# Mutating a minibinder against a bacterial nucleotidyl transferase domain

The target is a bacterial polymerase nucleotidyl transferase domain-containing protein.

Target sequence: MKNRYDRFLTDKERKGLQLFSHQLRQLLGDELQEIELFGSKVRGDSDQESDIDILIIVKSKDWRIHEEICGLAADINLDYDCNISPVIYSQEEYGKNRYFRTLFIQYIEREGIPL

Starting binder, 68 residues: SEEDRRAEELRERVEAAVPDLENMSEEEAEAFIRFIRRAARESKNRKLKRALFKARFYVKYYLRQKQQ

Computed backbone of the complex, before any changes:
């Protein structure tokens, strides 16, 4: 299902998320490892006020990278009237979560859709 | 401006609430997160709206860490 991720998105949300993904790749280059949609927008139990939950995996644990991602998400949210909500992990942090099979990882592995 | 003052007051309320997140129920925290989003949309000051969205990301991050 190549376009399954946008099934429950409005046109503005879809355009905002597409721009977010594109600009994030340009901003981070090789630092960016993965972008996935999860949460209510994948399950279909969302409404207009629901967040667009986005998992973002980056190579480094760096607060500057975190700030850049959050700033971009905020700008897109403002410009497109959407609710992109980034959840940011370094590769090391995500690896630890996978090793310990945290509840969050179980949700991502069950429903996460790559962008 | 009056809009700037209202936005600043809201930012201060969000920052003041951060220490209390540890004691909030999941429902209370979700309501707080929705409140911040509404306030950000209603503000006409773009710099403050941006700051409120970022503050909201921080609150959600904190709650997720607490659940792990």
């Amino acid at each position: 299902m190549k376009n399954r991720y946008d099934r429950f998105l409005t046109d503005k949300e879809r355009k905002g998320l597409q721009l977010f993904s594109h600009q994030l790749r340009q901003l981070l280059g090789d630092e960016l490892q993965e972008i996935e949609l999860f949460g209510s927008k994948v399950r279909g139990d969302s409404d207009q006020e629901s967040d667009i939950d986005i998992l973002i995996i980056v190579k480094s644990k760096d607060w500057r990278i975190h700030e850049e991602i959050c700033g971009l998400a905020a700008d897109i949210n403002l410009d497109y009237d959407c609710n992109i909500s980034p959840v940011i992990y370094s590769q090391e942090e995500y690896g630890k979560n996978r090793y310990f099979r945290t509840l969050f990882i179980q949700y991502i592995e069950r429903e996460g859709i790559p962008l | 401006s009056e809009e700037d003052r209202r936005a600043e007051e809201l930012r201060e309320r969000v920052e003041a609430a951060v220490p209390d997140l540890e004691n909030m129920s999941e429902e209370e925290a979700e309501a707080f997160i929705r409140f911040i989003r509404r306030a950000a949309r209603e503000s006409k000051n773009r710099k403050l709206k941006r700051a409120l969205f970022k503050a909201r990301f921080y609150v959600k991050y904190y709650l997720r860490q607490k659940q792990q």

Every structure and binding outcome here comes from computer prediction, and none has been measured.

## 1. R50G

Arg50, in the binder's third helix, rests against the target's Gly71 and Asp75 and forms a salt bridge with the aspartate. For binding to the target, R50G is predicted to be highly detrimental.

The mutant has no reliable bound arrangement. Glycine gives up both the charge and the packing surface, and it tends to destabilize helices, so several causes are plausible.

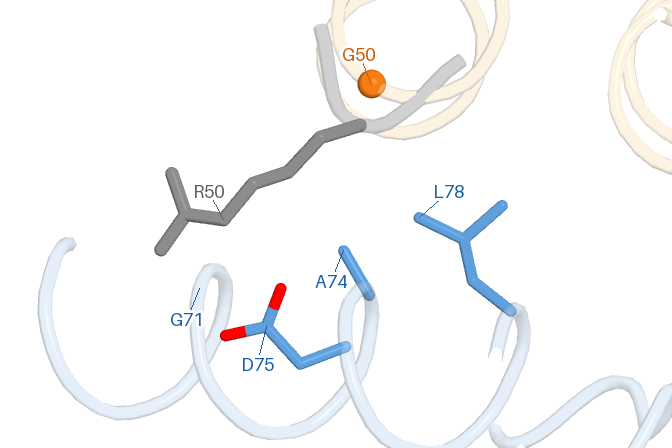
R50G overlaid on the parent's pose near Gly71 and Asp75, with the old side chain gray, the new one orange and target residues blue. Each close-up shows one of several predicted models, with close polar atoms joined by dashes; the text counts only contacts that most of the models share.

## 2. R50E

Glutamate now replaces the same arginine, reversing the charge that faces the target's Asp75. The R50E change seems to hurt predicted binding badly.

Again, the model cannot place the binder with confidence. Glutamate suits a helix well, so the likelier problem is that an attraction to Asp75 becomes a repulsion.

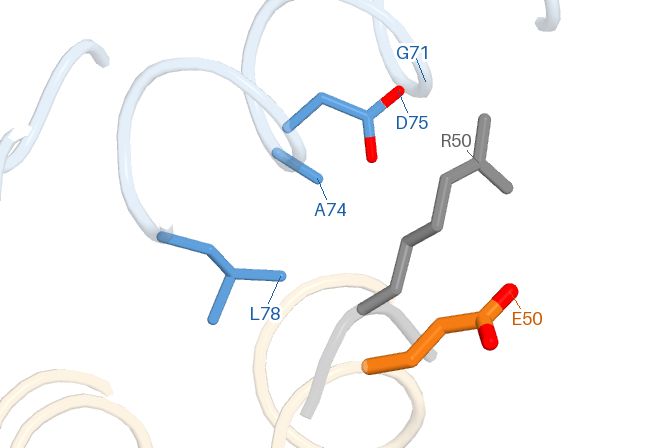
R50E overlaid on the parent's pose, beside the target's Gly71, Ala74, Asp75 and Leu78.

## 3. F57R

The binder's Phe57, also in the third helix, lies on a patch formed by the target's Cys70, Ala73, Ala74, Ser85 and Pro86. Incorporating F57R is expected to reduce affinity sharply.

No dependable pose emerges. The patch is mostly nonpolar, and it probably cannot repay the cost of stripping water from a charged side chain.

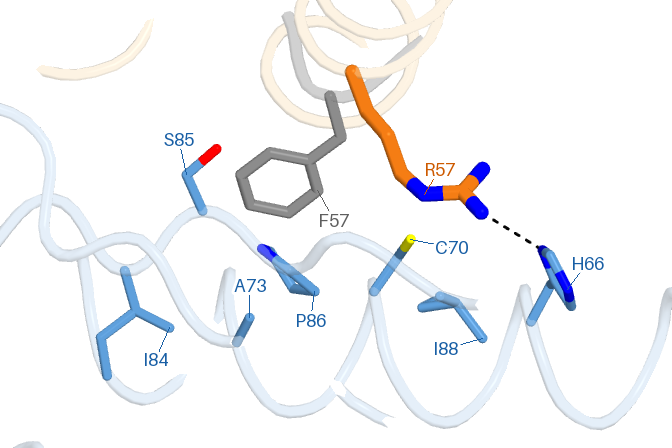
F57R with the target's Cys70, Ala73, Ser85 and Pro86.

## 4. F57Y

This mutation adds a hydroxyl to the binder's ring over Cys70 and Pro86 of the target. The thing to know about F57Y is that it leaves the modelled interaction about as strong as before.

Tyr57 keeps those contacts, reaches the target's Ile88 and hydrogen bonds to His66, but leaves Ala73, Ala74 and Ser85. Among other shifts, the binder's Tyr58 meets the target's Trp63 and Glu67, while the binder's Lys60 loses its salt bridge to Asp53. Gains and losses appear to cancel, and the parent keeps phenylalanine.

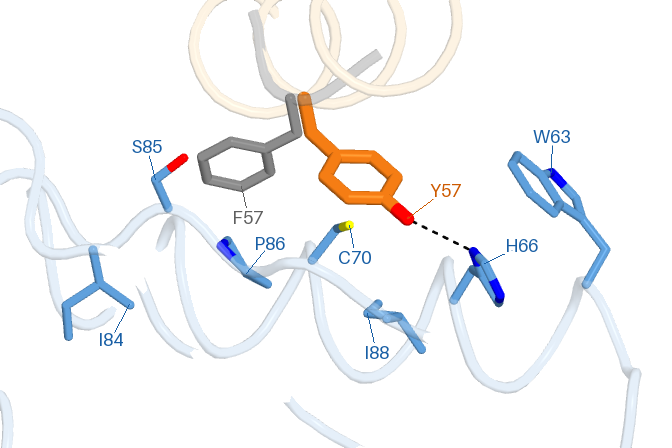
F57Y with the target's His66, Cys70, Pro86 and Ile88.

## 5. R50N

Asparagine puts a short, neutral, polar group where the binder's Arg50 meets the target's Gly71 and Asp75. In the prediction, engagement of the target by the R50N variant wanes dramatically.

Its position on the target is uncertain. Taken with glycine and glutamate, this suggests that the site needs arginine's reach and positive charge, and that polarity alone is insufficient.

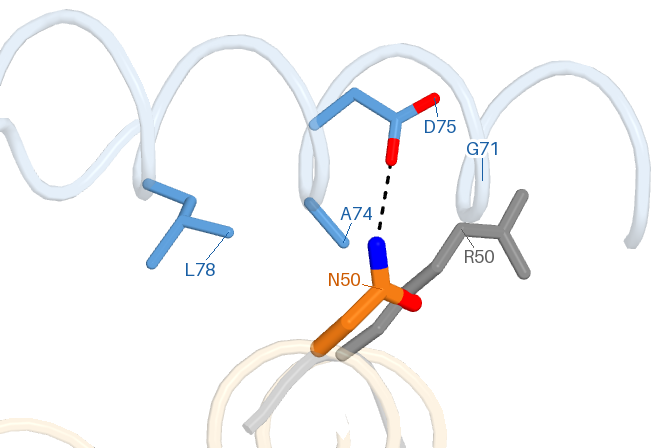
R50N beside the target's Gly71, Ala74, Asp75 and Leu78.

## 6. R41N

Arg41, in the binder's second helix, only grazes the target's Glu49 and Asp81. In terms of predicted binding, R41N presumably leaves the binder on par with the parent.

Asn41 makes no lasting contact, and the mutation is not kept. An arginine that is merely near acidic residues seems to contribute little.

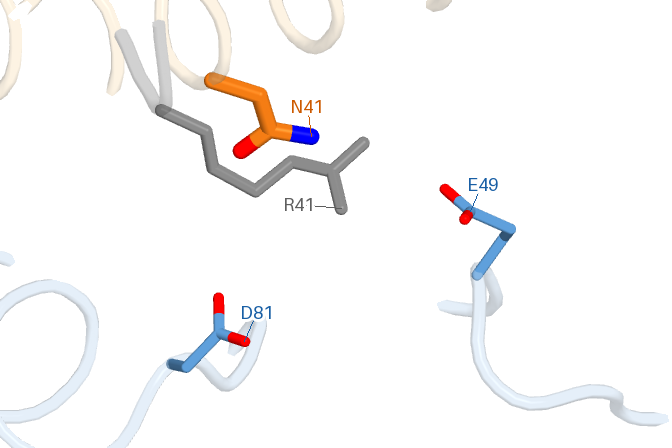
R41N with the target's Glu49 and Asp81.

## 7. F57W

Tryptophan brings a larger, fused ring system to the binder position that covers the target's Cys70, Ala73 and Pro86. For binding to the target, F57W is computed to be detrimental.

The setback is smaller than with arginine, though this pose is also unreliable. Since tyrosine is tolerated, the extra width of tryptophan may be the obstacle.

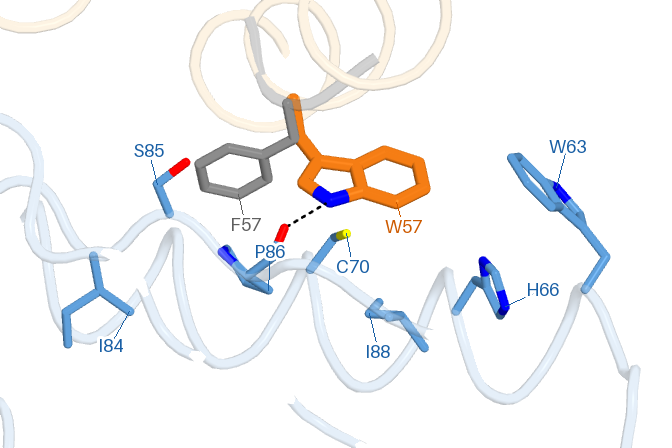
F57W with the target's Trp63, His66, Cys70 and Pro86.

## 8. K49R

Lys49, in the binder's third helix, leans on the target's Leu78. The K49R change seems to help predicted binding.

Arg49 still lies against Leu78, and its neighbor Arg50 now does too, although the binder's Arg37 loses a salt bridge to the target's Glu49. Better coverage of the leucine is a plausible explanation, since arginine offers both a hydrocarbon stem and a flat tip to pack with. This mutant becomes the parent.

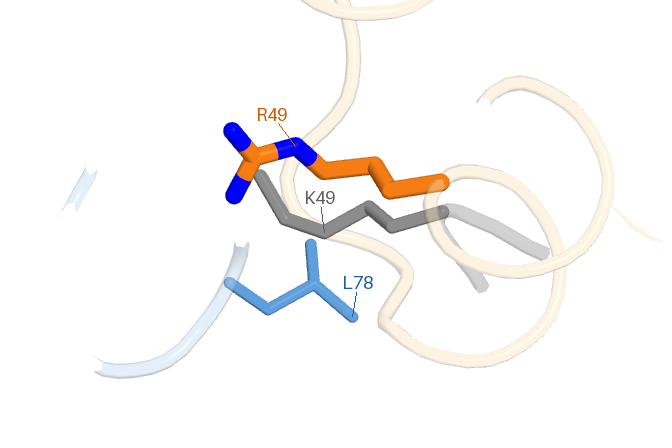
K49R beside the target's Leu78.

## 9. F57H

In the new parent, Phe57 touches the target's Cys70, Ala73, Ser85 and Pro86. Incorporating F57H is predicted to reduce affinity severely.

The model finds no convincing placement. Histidine is aromatic, but smaller and more polar than phenylalanine. Across the substitutions here, the patch appears to prefer a six-membered carbon ring.

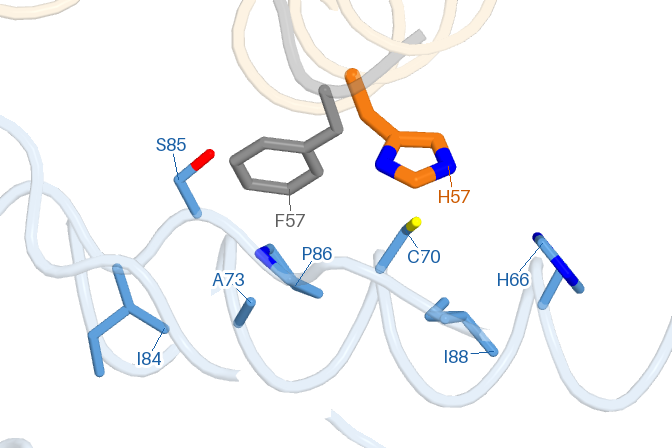
F57H with the target's Cys70, Ala73, Ser85 and Pro86.

## 10. R46V

Arg46, early in the binder's third helix, forms salt bridges with the target's Asp75 and Asp79 and lies against Leu78. The thing to know about R46V is that it greatly weakens the modelled interaction.

The bound geometry becomes uncertain. Valine is nonpolar enough to suit a leucine, but it cannot pair with the aspartates, and its branched shape is less favorable in a helix.

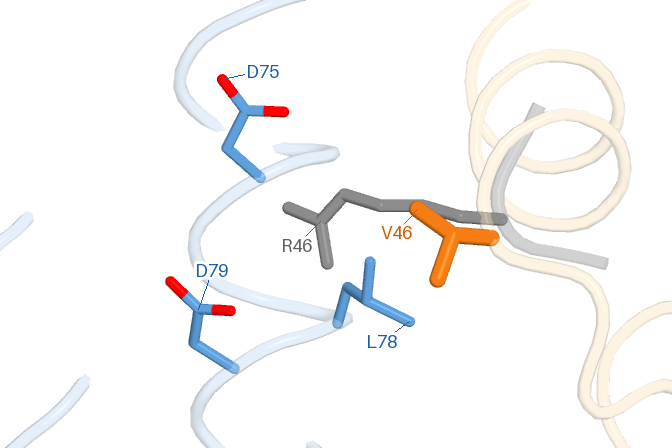
R46V with the target's Asp75, Leu78 and Asp79.

## 11. R46A

Alanine trims the same binder arginine, which spans the target's Asp75, Leu78 and Asp79, to a methyl group. Predicted engagement of the target by the R46A variant falls steeply.

This complex is also poorly defined. Alanine favors helices, so the loss shared with valine points toward the missing charge and reach.

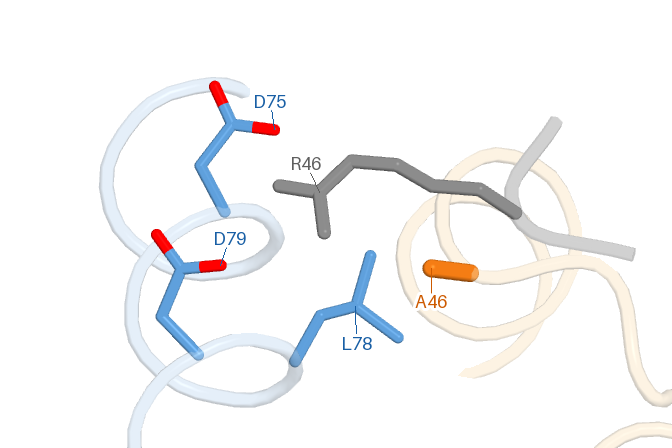
R46A overlaid on the parent's pose, near the target's Asp75, Leu78 and Asp79.

## 12. R56Q

Arg56, midway along the binder's third helix, makes a salt bridge with Asp51 in a target loop. In terms of predicted binding, R56Q presumably makes the binder far inferior to the parent.

Gln56 holds no stable contact. The binder's Arg50 also leaves the target's Leu78, and the binder's Tyr58 leaves His66 and Glu67. New contacts from the binder's Arg37 to Asn83 do not compensate, which suggests that the salt bridge helps seat the helix.

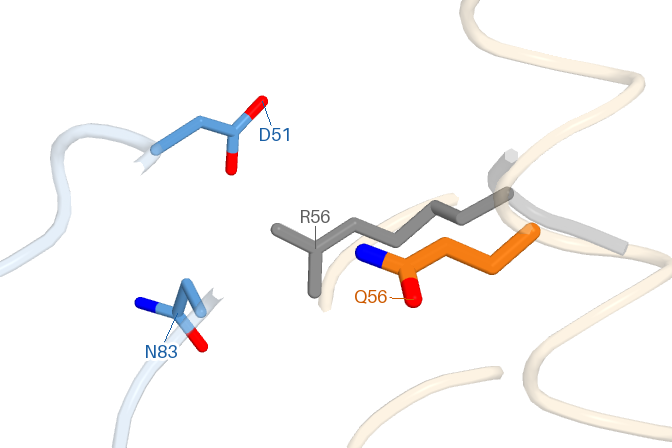
R56Q with the target's Asp51 and Asn83.

## 13. F53W

Phe53, in the binder's third helix, sits against the target's Ala74, Asn77 and Leu78. For binding to the target, F53W is expected to be detrimental.

Trp53 keeps these contacts and adds Asn83, while the binder's Arg37 and Arg41 gain salt bridges to the target's Glu49 and Asp81. The binder's Tyr58, however, loses His66 and Glu67. The bulkier ring may shift the helix unfavorably, but the contacts alone do not explain the decline.

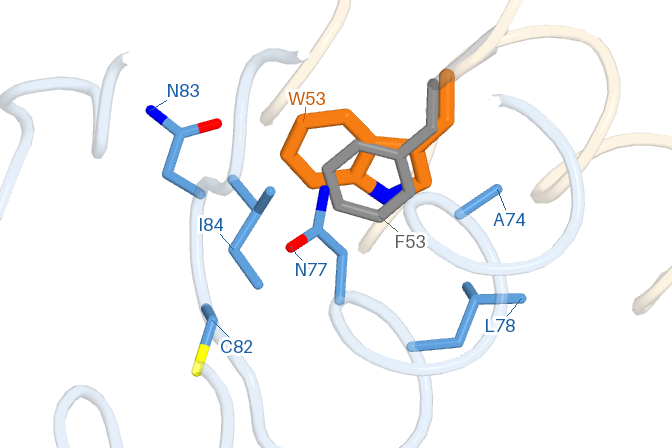
F53W with the target's Ala74, Asn77, Leu78 and Asn83.

## 14. R49A

This mutation shortens the binder's Arg49, which lies on the target's Leu78. The R49A change seems to hurt in the modelled complex.

Ala49 still touches the leucine, but the binder's Arg50 no longer does, and Tyr58 loses the target's His66 and Glu67. The binder's Arg37 picks up the target's Glu49 and Asn83. As with lysine, coverage of Leu78 is probably poorer than with arginine.

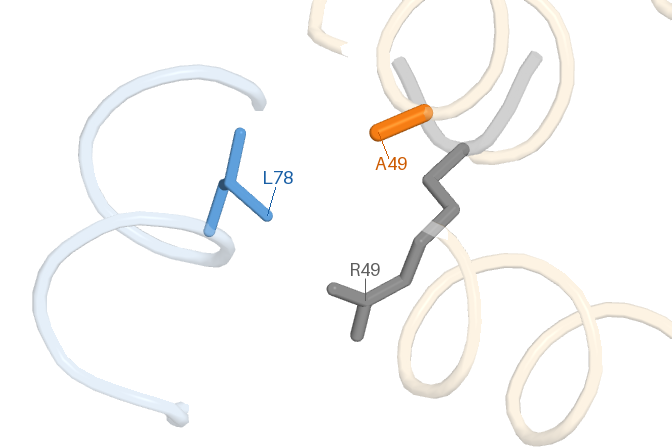
R49A beside the target's Leu78.

## 15. F53I

Isoleucine puts a branched aliphatic group where the binder's Phe53 meets the target's Ala74, Asn77 and Leu78. Incorporating F53I is not expected to alter affinity appreciably, so the parent stands.

Ile53 retains Ala74 and Leu78 but not Asn77, suggesting that nonpolar packing matters more here than aromaticity. The binder's Arg37 gains polar contacts with the target's Glu49 and Asn83. Tyr58 on the binder again loses His66 and Glu67, so that loss need not be costly by itself.

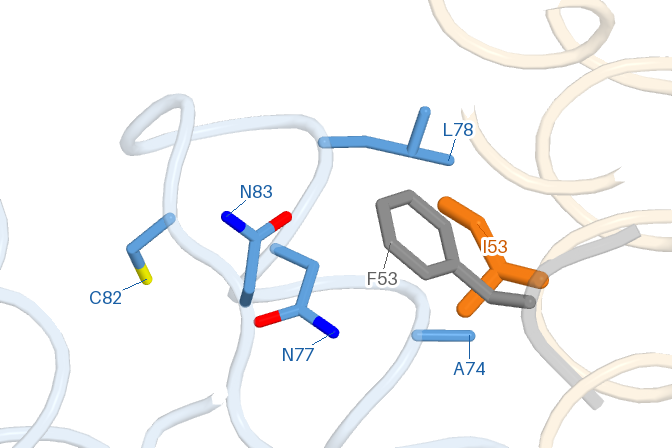
F53I with the target's Ala74, Asn77 and Leu78.

## 16. R56L

Leucine places a nonpolar side chain where the binder's Arg56 pairs with the target's Asp51. The thing to know about R56L is that it substantially weakens the predicted interaction.

Leu56 finds no consistent partner, and the binder's Arg50 and Tyr58 lose the same contacts as with glutamine. Both replacements are uncharged, which points to the Asp51 salt bridge as the missing piece.

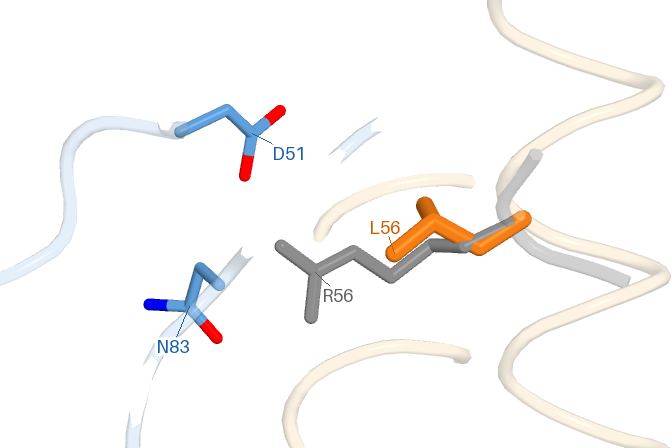
R56L with the target's Asp51 and Asn83.

## 17. Y61H

Tyr61, late in the binder's third helix, just brushes the target's Ile88. Engagement of the target by the Y61H variant is predicted to intensify.

His61 has no persistent contact with the target, and the binder's Arg50 loses its contact with Gly71. These changes do not account for the gain. The mutation is kept.

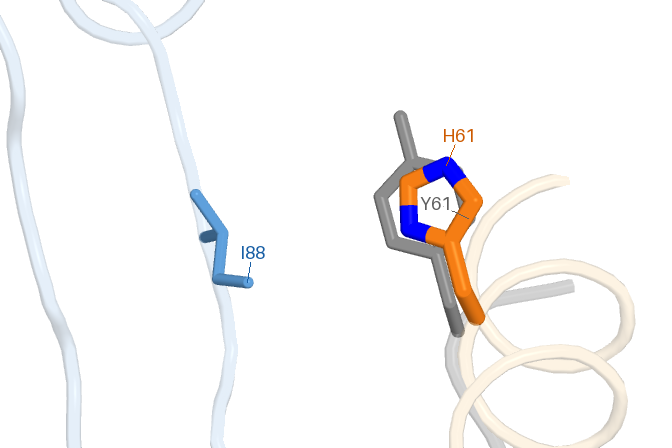
Y61H beside the target's Ile88.

## What this target wants

The best design carries K49R and Y61H. It is predicted to bind much better than the starting binder, with a confidently modelled interface.

Final binder: SEEDRRAEELRERVEAAVPDLENMSEEEAEAFIRFIRRAARESKNRKLRRALFKARFYVKHYLRQKQQ

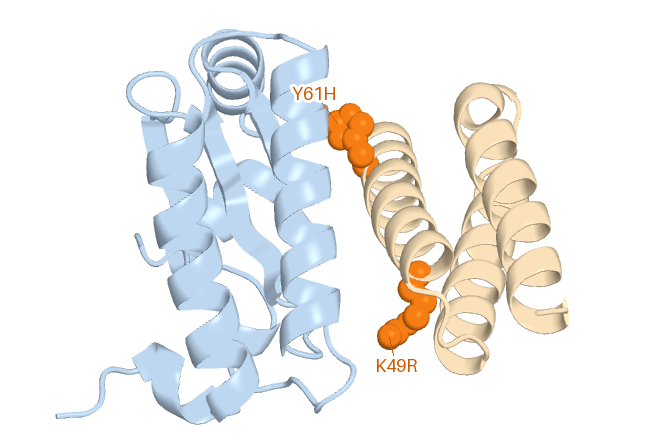
The final complex, with the target pale blue, the binder pale orange and the side chains at mutated positions 49 and 61 as orange spheres.

The predictions favor a binder helix with a nonpolar center flanked by long, positive side chains. Arginines at 46 and 50 pair with the target's Asp75, Arg46 also reaches Asp79, and Arg56 pairs with Asp51. Arginine is also preferred at 49, where it joins Arg46 and Arg50 around the target's Leu78.

In the center, binder position 57 favors phenylalanine or tyrosine over the target's Cys70 and Pro86. Position 53 accepts phenylalanine or isoleucine against Ala74 and Leu78. At the edge, histidine beats tyrosine at 61 for unclear reasons, and Arg41 appears dispensable.

Other contacts in the final model go untested by mutation. The binder's Arg37 pairs with Asp51, Lys54 with Glu67, and Lys60 with Asp51 and Asp53. Its Tyr58 meets His66 and Glu67, Arg64 meets Val87 and Phe104, and Gln68 meets Thr102.

The predictions argue against removing the positive charge at binder positions 46, 50 or 56, shrinking 49 to alanine, putting arginine or histidine at 57, or enlarging either central phenylalanine to tryptophan.